# Designing a nanobody against a DUF302 protein from Blautia

## The target and its site

The target was a DUF302 domain-containing protein from Blautia, and the sequence used may represent a single domain of it.

Target sequence: MREKKIPVFAKFDHAKNAKEAGLTLRPTTVVVFGAPKVGTELMQEDQSISLELPLRISIWENETGSTWLAFPRMGRLAERYGLGQHPVTGKMQALLEELVRKAGSIYS

The site centred on two strands, which carried target Trp60 and Asn62 on one and Ser66 through Ala70 on the other. Glu63 and Thr64 formed the loop between them, while Phe71, Pro72 and Arg73 led on toward a helix bearing Arg76. The binder was a 124-residue nanobody, numbered here sequentially along its chain and not by an antibody scheme.

Starting nanobody: QVQLVESGGGLVQTGDSLRLSCAASGRTFSTYNAGWFRQAPGKERELVAAISNNGVVFYYADFAKGRFTISRDNAKNMLYLRMSSLKPEDTAVYYCAATRSPRTSDLASKYDYWGQGTQVTVSS

In silico complex, binder last:
Amino acid sequence: MREKKIPVFAKFDHAKNAKEAGLTLRPTTVVVFGAPKVGTELMQEDQSISLELPLRISIWENETGSTWLAFPRMGRLAERYGLGQHPVTGKMQALLEELVRKAGSIYS
Amino acid sequence: QVQLVESGGGLVQTGDSLRLSCAASGRTFSTYNAGWFRQAPGKERELVAAISNNGVVFYYADFAKGRFTISRDNAKNMLYLRMSSLKPEDTAVYYCAATRSPRTSDLASKYDYWGQGTQVTVSS
Repeated sequence: MREKKIPVFAKFDHAKNAKEAGLTLRPTTVVVFGAPKVGTELMQEDQSISLELPLRISIWENETGSTWLAFPRMGRLAERYGLGQHPVTGKMQALLEELVRKAGSIYS
Repeated sequence: QVQLVESGGGLVQTGDSLRLSCAASGRTFSTYNAGWFRQAPGKERELVAAISNNGVVFYYADFAKGRFTISRDNAKNMLYLRMSSLKPEDTAVYYCAATRSPRTSDLASKYDYWGQGTQVTVSS
């Protein structure tokens, strides 16, 4: 992600936070990052989509030690805001596909 | 219950791409977590990639990261595996698998429904 100049806005270490609260959680991290040019185009149409931005990935280790990830499908989220047919939706879908590929590659 | 049928396998050369498809029938596929497994001769089945029923939770094996992409189309009851930069080591029978378990899993024993498999052969 840094190699493509996508800024990382925040990182949340849920396992560390759980430990500080006296609880145990297997490694679980959320990374918040953005593509401001694409996100701004959507927010110009409907500012309420800002609830879904910037993009984020959740990454964790399961009970067998395997690494799993999750992130929202922004194309579907755009549809929820009535923006599924907006010209920017194709750009957002392409960005989501790129982020899926890079997230799987980066955290290996 | 759900029935799964894979397609899209074949003989390809190193560096080629293939797209595997899995057609689901019997029940609405959107209630199932799903994955692609592969099995080479003399080896155990191994998870290649997995995707949750709503399409937001993913697993990729180390050998698949950066080369393979799992996706699903719940409206069409389809699961896909796009494979690029194929290597001879990717030669295997590829299986589509599904489960109603509330969690996606990397263990084959957690998947209740399986296709017959499709052969992928990558020549050097």

The nanobody met this site mainly with CDR2 and CDR3. All structures and effects on binding below came from computation, and none was measured. A script chose the changes, and each trial was built on and compared with the best design so far, called the current lead.

## Trial 1: valine 57 to phenylalanine

Changing valine 57 to phenylalanine in CDR2 was predicted to impair binding severely. The valine had packed against target Trp60 and Trp68, whereas the variant could not be placed reliably on the target. An aromatic ring can pair well with tryptophan, but it needs room, and this spot probably had too little.

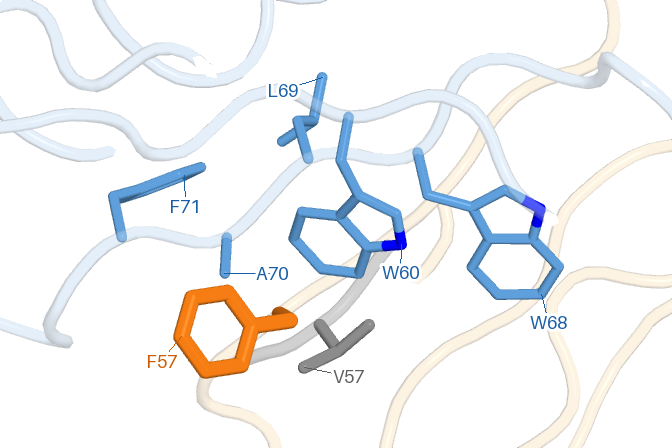
Valine 57 to phenylalanine, overlaid on the earlier pose near target Trp60 and Trp68, with the old side chain gray, the new one orange and target residues blue. These views use one predicted model apiece and draw its polar contacts as dashes; some don't hold up in repeat predictions, and the text doesn't count them.

## Trial 2: asparagine 54 to phenylalanine, with asparagine at 58, 104 and 106

Asparagine 54 to phenylalanine, phenylalanine 58 to asparagine, threonine 104 to asparagine and aspartate 106 to asparagine were together predicted to impair binding greatly. No dependable pose emerged.

In the current lead, binder Asn54 only grazed target Arg73 and Arg76, but Phe58 packed on target Leu69 and Phe71 and shared a backbone hydrogen bond with Leu69. In CDR3, Thr104 rested on target Trp68, and Asp106 hydrogen-bonded to target Thr64 and Ser66. Losing the ring at 58 or the charge at 106 could each have hurt, but the four effects could not be separated.

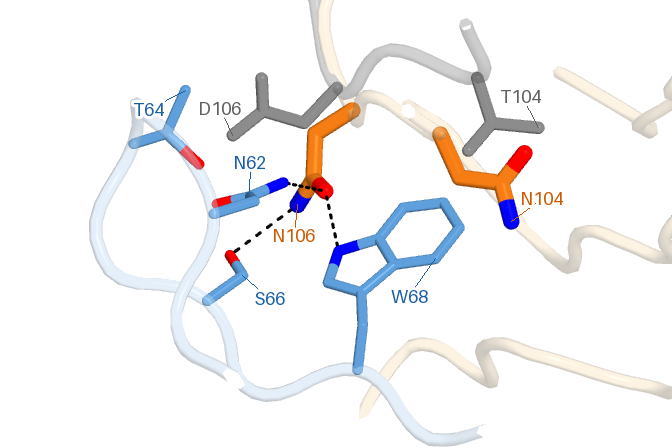
Aspartate 106 to asparagine and threonine 104 to asparagine, with target Asn62, Thr64, Ser66 and Trp68.

## Trial 3: threonine 104 to proline

Threonine 104 to proline was predicted to improve binding, and the variant became the current lead. The proline packed on target Trp68, as the threonine had. Elsewhere, binder Asp106 gained packing on Trp68, Val56 gained packing on target Phe71 and Pro72, and binder Arg103 no longer lay close to the like-charged target Arg26.

Proline restricts the backbone, and its ring sits well against aromatic faces. It may have held CDR3 in a shape that seated the whole nanobody better.

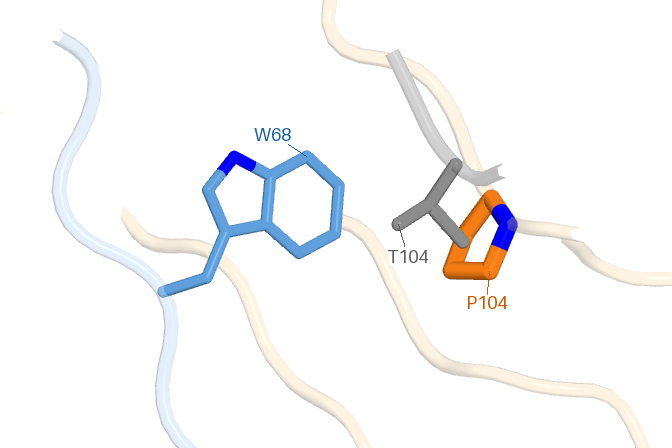
Threonine 104 to proline, beside target Trp68.

## Trial 4: alanine 50 to isoleucine, asparagine 54 to glutamate, phenylalanine 58 to leucine, serine 105 to tyrosine

A large predicted impairment of binding followed from combining alanine 50 to isoleucine, asparagine 54 to glutamate, phenylalanine 58 to leucine and serine 105 to tyrosine. The model found no convincing placement.

Binder Ala50 had packed on target Trp68 and Ser105 had brushed it, so two larger side chains may have crowded that ring. Leucine also offered less surface than Phe58 to target Leu69 and Phe71. Any benefit from a glutamate near target Arg73 and Arg76 would have been hidden.

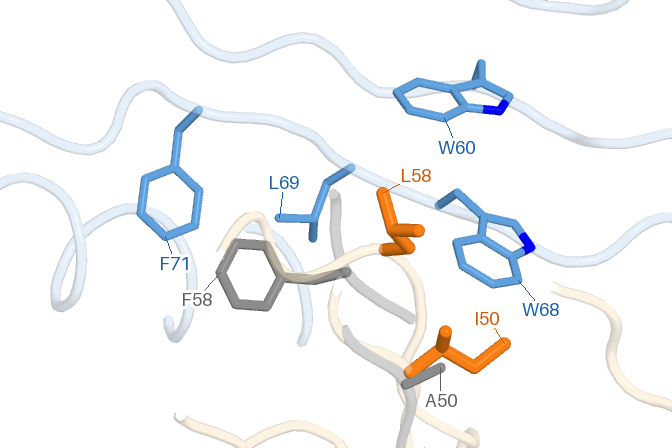
Phenylalanine 58 to leucine and alanine 50 to isoleucine, overlaid on the earlier pose with target Trp60, Trp68, Leu69 and Phe71.

## Trial 5: alanine 50 to valine, phenylalanine 58 to arginine, tyrosine 59 to serine, aspartate 106 to asparagine

Binding was predicted to be badly impaired by alanine 50 to valine, phenylalanine 58 to arginine, tyrosine 59 to serine and aspartate 106 to asparagine. The resulting pose was too uncertain to interpret.

Binder Ala50, Tyr59 and Asp106 had all packed on target Trp68, with Tyr59 also against Ser66 and Asp106 now hydrogen-bonded to Asn62, Thr64 and Ser66. Arginine at 58 meanwhile brought a charge to a hydrophobic contact. With so much disturbed, no single change could be blamed.

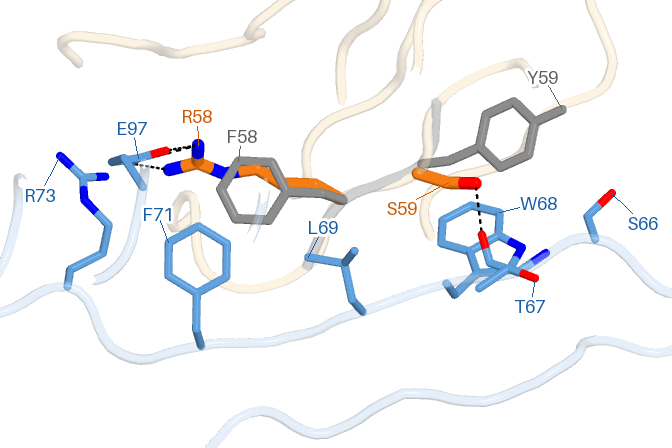
Phenylalanine 58 to arginine and tyrosine 59 to serine, with target Ser66, Trp68, Leu69 and Phe71.

## Trial 6: valine 57 to phenylalanine

Valine 57 to phenylalanine, now alongside Pro104, was again predicted to impair binding severely. The valine's packing on target Trp60 and Trp68 gave way to an unreliable pose. The altered CDR3 had apparently made no extra room for a ring.

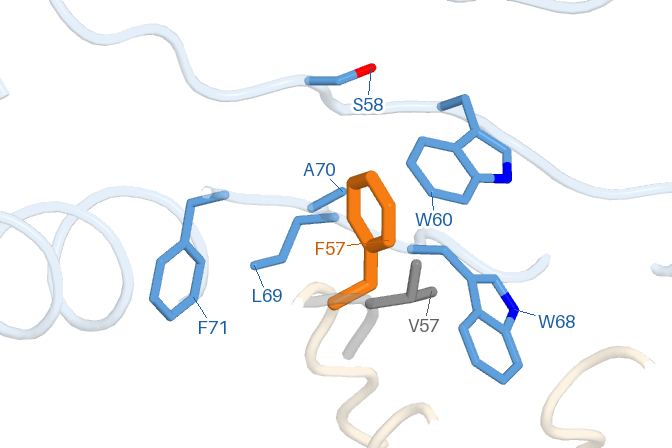
Valine 57 to phenylalanine, overlaid on the earlier pose with target Trp60, Trp68 and Ala70.

## Trial 7: valine 56 to glycine

Valine 56 to glycine in CDR2 was predicted to impair binding sharply. The valine had packed on target Phe71, Pro72 and Arg73 and made a backbone hydrogen bond with Phe71, while the variant had no trustworthy pose. Glycine can form the same backbone bond in principle, so the likely costs were the missing side chain and a more flexible loop.

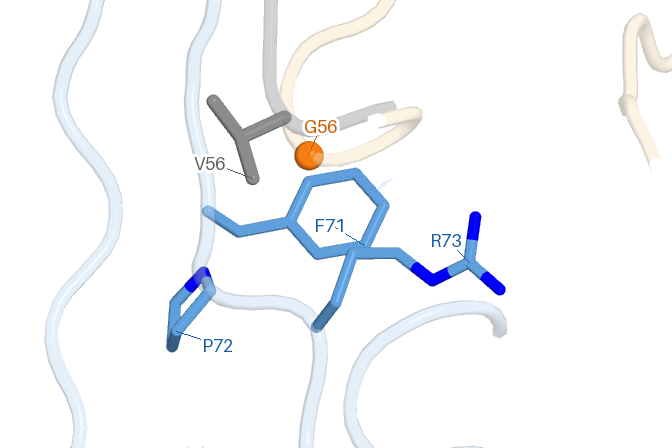
Valine 56 to glycine, overlaid on the earlier pose with target Phe71, Pro72 and Arg73.

## Trial 8: serine 105 to threonine

Serine 105 to threonine in CDR3 was predicted to improve binding and was carried forward. Both residues made only glancing contact with target Trp68, and binder Val56 lost its packing on target Phe71. The contacts therefore did not explain the gain, although the branched threonine might have steadied the loop.

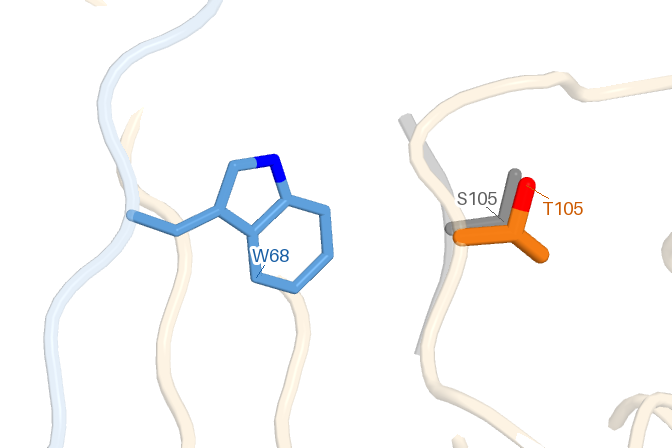
Serine 105 to threonine, near target Trp68.

## Trial 9: tyrosine 59 to tryptophan

Tyrosine 59 to tryptophan in CDR2 was predicted to impair binding. Tryptophan kept the packing on target Trp68 but lost the tyrosine's contact with target Ser66. The wider double ring seemingly could not lie against both residues at once.

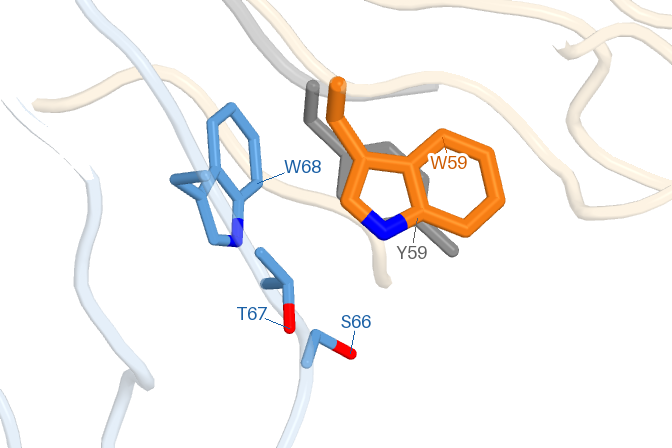
Tyrosine 59 to tryptophan, with target Ser66, Thr67 and Trp68.

## Trial 10: phenylalanine 58 to isoleucine

On its own, phenylalanine 58 to isoleucine was predicted to impair binding greatly. The packing on target Leu69 and Phe71 and the backbone bond to Leu69 were replaced by an uncertain pose. Since isoleucine is also hydrophobic, the reach and flat shape of the ring probably mattered. This fitted the earlier combinations with asparagine, leucine or arginine here, without proving why they had fared poorly.

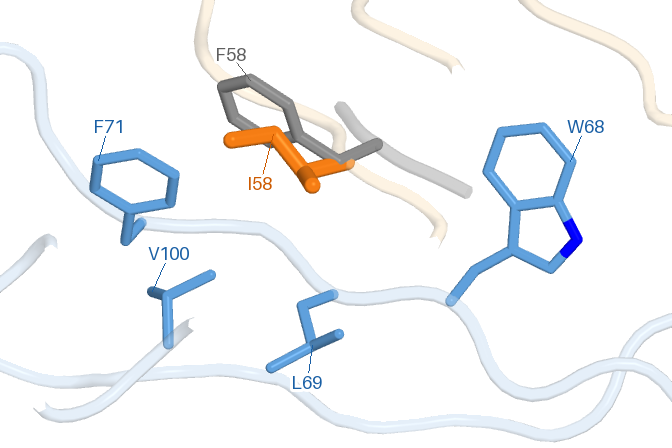
Phenylalanine 58 to isoleucine, with target Trp68, Leu69 and Phe71.

## Trial 11: valine 57 to isoleucine

Valine 57 to isoleucine was predicted to impair binding by a wide margin. Yet isoleucine still packed on target Trp60 and Trp68, so the contacts did not account for the loss. One extra carbon may have been awkward to accommodate in this particular design.

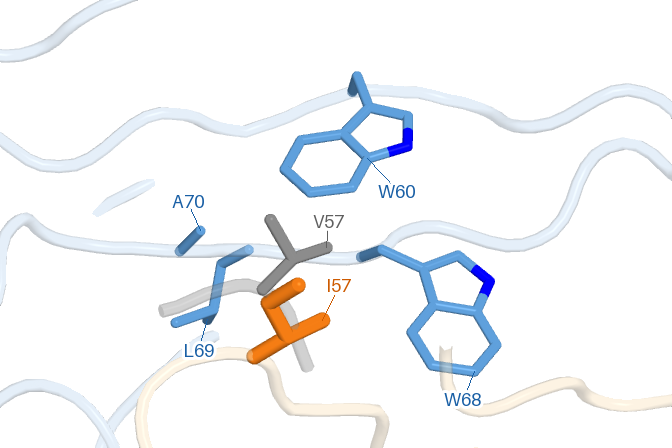
Valine 57 to isoleucine, against target Trp60 and Trp68.

## Trial 12: leucine 107 to valine

Leucine 107 to valine in CDR3 left predicted binding essentially unchanged, and the current lead was kept. Leucine had by then only skimmed target Thr64, and the shorter valine made no consistent contact. There had apparently been little to lose.

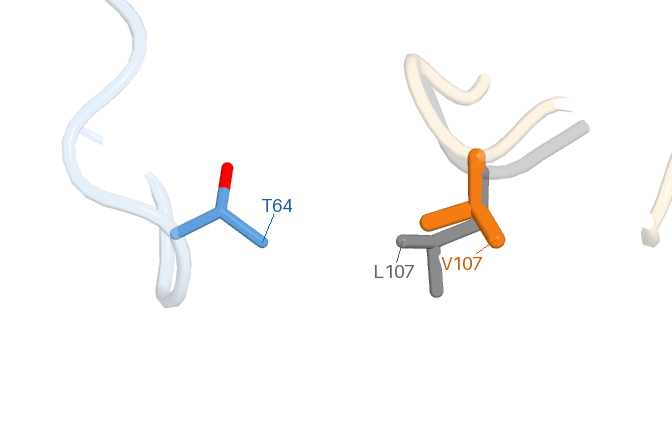
Leucine 107 to valine, near target Thr64.

## Trial 13: valine 57 to tryptophan

A severe impairment of binding was predicted for valine 57 to tryptophan. Where valine had nestled against target Trp60 and Trp68, the largest side chain yielded no credible pose. Like the phenylalanine results, this suggested limited space.

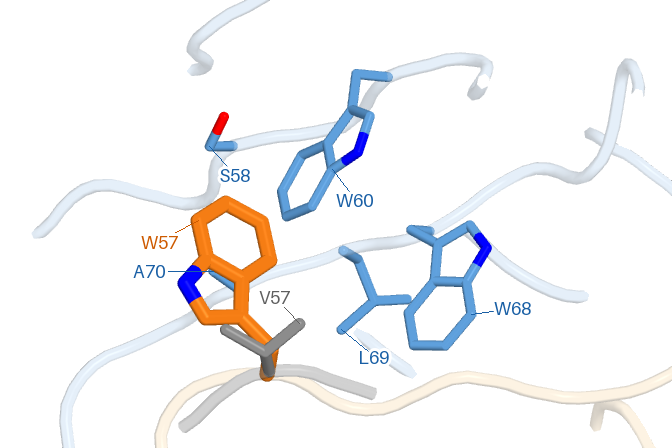
Valine 57 to tryptophan, overlaid on the earlier pose with target Trp60, Trp68 and Ala70.

## Trial 14: valine 56 to glutamate

Valine 56 to glutamate was predicted to improve binding, giving a new current lead. Glutamate retained the backbone bond with target Phe71 and the packing on Arg73. It also restored packing on Phe71 and Pro72 and added a hydrogen bond to the backbone of Arg73.

Glutamate can pack with its methylene groups while its carboxylate accepts hydrogen bonds, and glycine had offered neither ability. Its charge probably also suited the nearby target arginines, although no salt bridge appeared in this model.

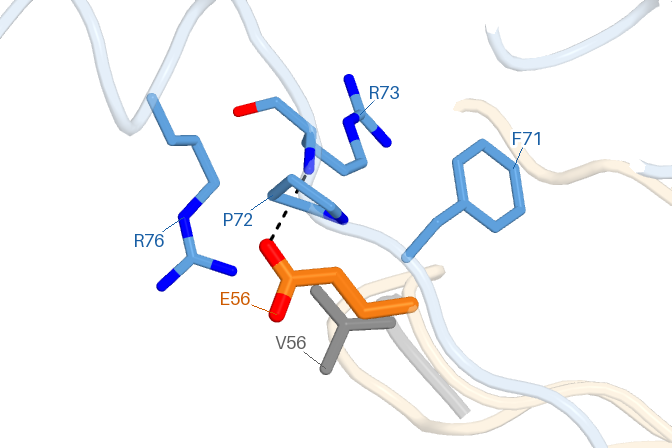
Valine 56 to glutamate, with target Phe71, Pro72, Arg73 and Arg76.

## Trial 15: valine 57 to isoleucine

With Glu56 in place, valine 57 to isoleucine was predicted to leave binding about the same, and it was not adopted. Isoleucine again packed on target Trp60 and Trp68, while binder Glu56 lost its packing on target Phe71. The contrast with trial 11 suggested that a better-anchored neighbour made the extra carbon tolerable. The predicted effect of a change could thus depend on its background.

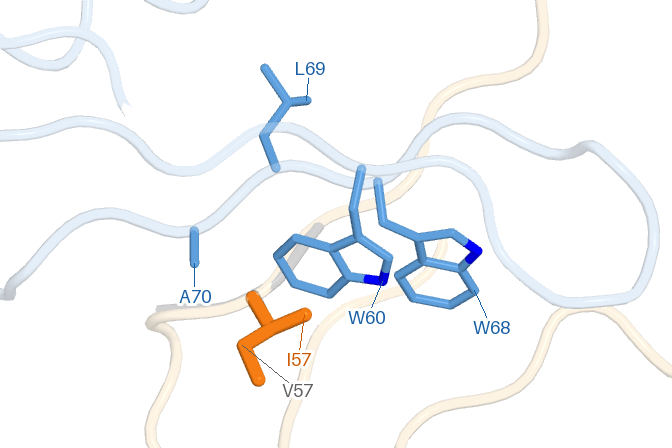
Valine 57 to isoleucine, with target Trp60, Trp68, Leu69 and Ala70.

## Trial 16: tyrosine 59 to isoleucine

Tyrosine 59 to isoleucine was predicted to impair binding heavily. Tyrosine had spanned target Ser66 and Trp68, and without it the nanobody found no reliable position. Tryptophan had at least preserved the Trp68 contact, which suggested that this position needed an aromatic ring, preferably of tyrosine's shape.

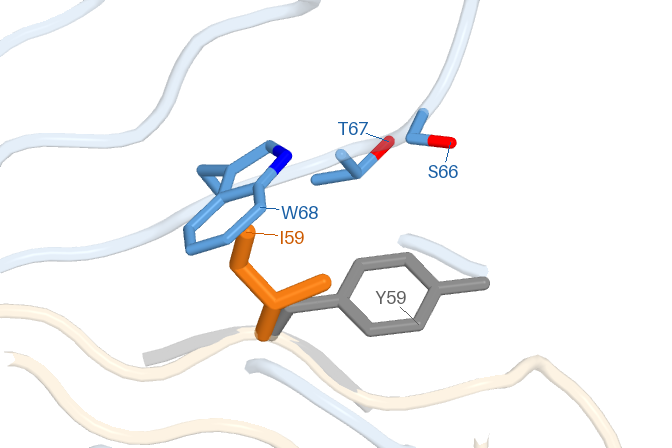
Tyrosine 59 to isoleucine, overlaid on the earlier pose with target Ser66, Thr67 and Trp68.

## Trial 17: aspartate 106 to tryptophan

Binding was predicted to be greatly impaired by aspartate 106 to tryptophan, which left the pose unresolved. The aspartate had hydrogen-bonded to target Asn62, Thr64 and Ser66 while packing on Trp68. A compact carboxylate can accept bonds from several such donors, whereas a bulky indole probably neither fitted nor replaced them. Asparagine had appeared here only in combinations, so the need for the charge itself remained unsettled.

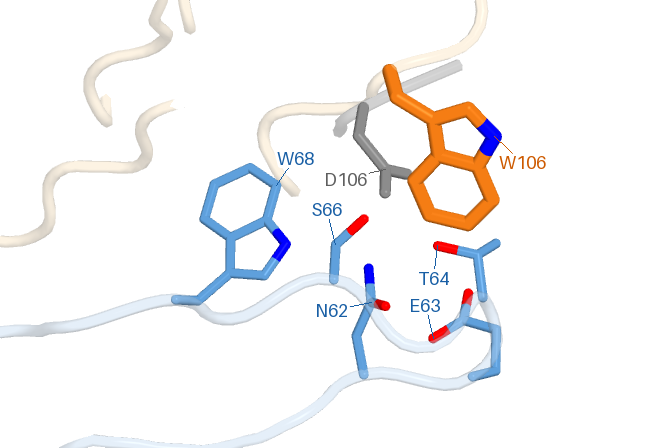
Aspartate 106 to tryptophan, overlaid on the earlier pose with target Asn62, Thr64, Ser66 and Trp68.

## Trial 18: glycine 55 to aspartate, leucine 107 to tyrosine, alanine 108 to glutamate, aspartate 112 to serine

Glycine 55 to aspartate, leucine 107 to tyrosine, alanine 108 to glutamate and aspartate 112 to serine were jointly predicted to improve binding. All four entered the current lead.

Binder Gly55 had scarcely reached target Arg73. Aspartate packed on that arginine, hydrogen-bonded to it through the backbone and formed salt bridges with both Arg73 and Arg76. Tyr107 turned a faint contact with target Thr64 into packing and added a hydrogen bond to target Glu63. Positions 108 and 112 made no lasting contact before or after, and framework Lys65 lost its packing on target Gly104. The new contacts made Asp55 and Tyr107 plausible contributors, but neither was tested alone.

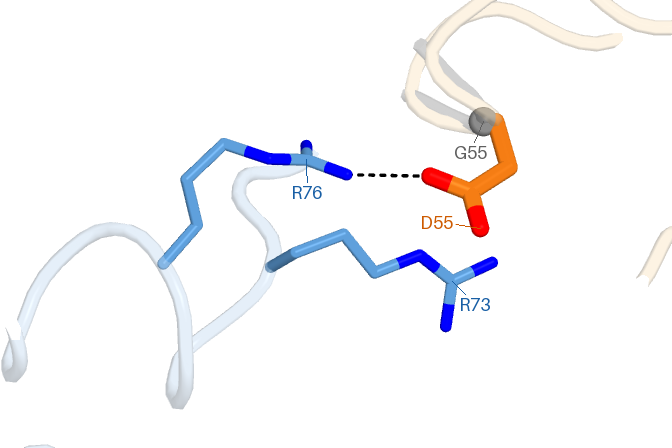
Glycine 55 to aspartate, with target Arg73 and Arg76.

## Trial 19: glutamate 56 to valine

Reverting glutamate 56 to valine was predicted to impair binding severely. In the current lead, glutamate bonded to the backbones of target Phe71 and Arg73, packed on Pro72 and Arg73, and now formed a salt bridge with Arg76. Valine merely packed on Phe71.

The losses spread along CDR2: Asn54 and Asp55 gave up backbone hydrogen bonds to target Arg76 and Arg73, respectively, and Val57 came away from target Trp60. Glu56 thus appeared to hold its neighbours in place as well.

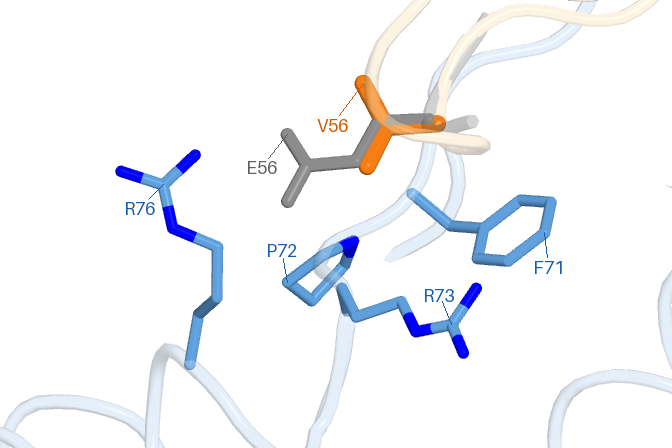
Glutamate 56 to valine, with target Phe71, Pro72, Arg73 and Arg76.

## The resulting design

The best design overall came from trial 18 and was predicted to bind far better than the starting nanobody, with a confidently modelled interface. It carried Asp55 and Glu56 in CDR2, and Pro104, Thr105, Tyr107, Glu108 and Ser112 in CDR3.

Final nanobody: QVQLVESGGGLVQTGDSLRLSCAASGRTFSTYNAGWFRQAPGKERELVAAISNNDEVFYYADFAKGRFTISRDNAKNMLYLRMSSLKPEDTAVYYCAATRSPRPTDYESKYSYWGQGTQVTVSS

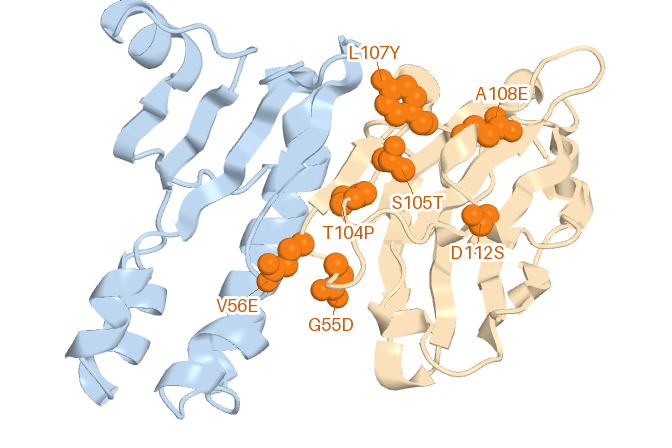
The whole final complex, with the target pale blue, the binder pale orange and side chains that differed from the start as orange spheres.

## What this target wanted from a binder

The predictions favored a closely fitted surface around target Trp68 and its strand. Binder position 57 did best with a small branched side chain, with isoleucine at most tolerated. Position 58 called for phenylalanine against target Leu69 and Phe71, and position 59 for tyrosine against Ser66 and Trp68. Pro104 and Thr105 were preferred in CDR3, while Ala50 also packed on Trp68, though larger residues there were tried only in combinations.

On either side, the predictions favored polar anchors. Binder Glu56 suited the target stretch from Phe71 to Arg76, and Asp106 suited target Asn62, Thr64 and Ser66. Asp55 near the arginines and Tyr107 near target Glu63 were supported only as part of a group.

The changes to avoid, according to the predictions, were aromatic bulk at 57 or 106, loss of the ring at 58 or 59, a larger ring at 59, and glycine or a return to valine at 56.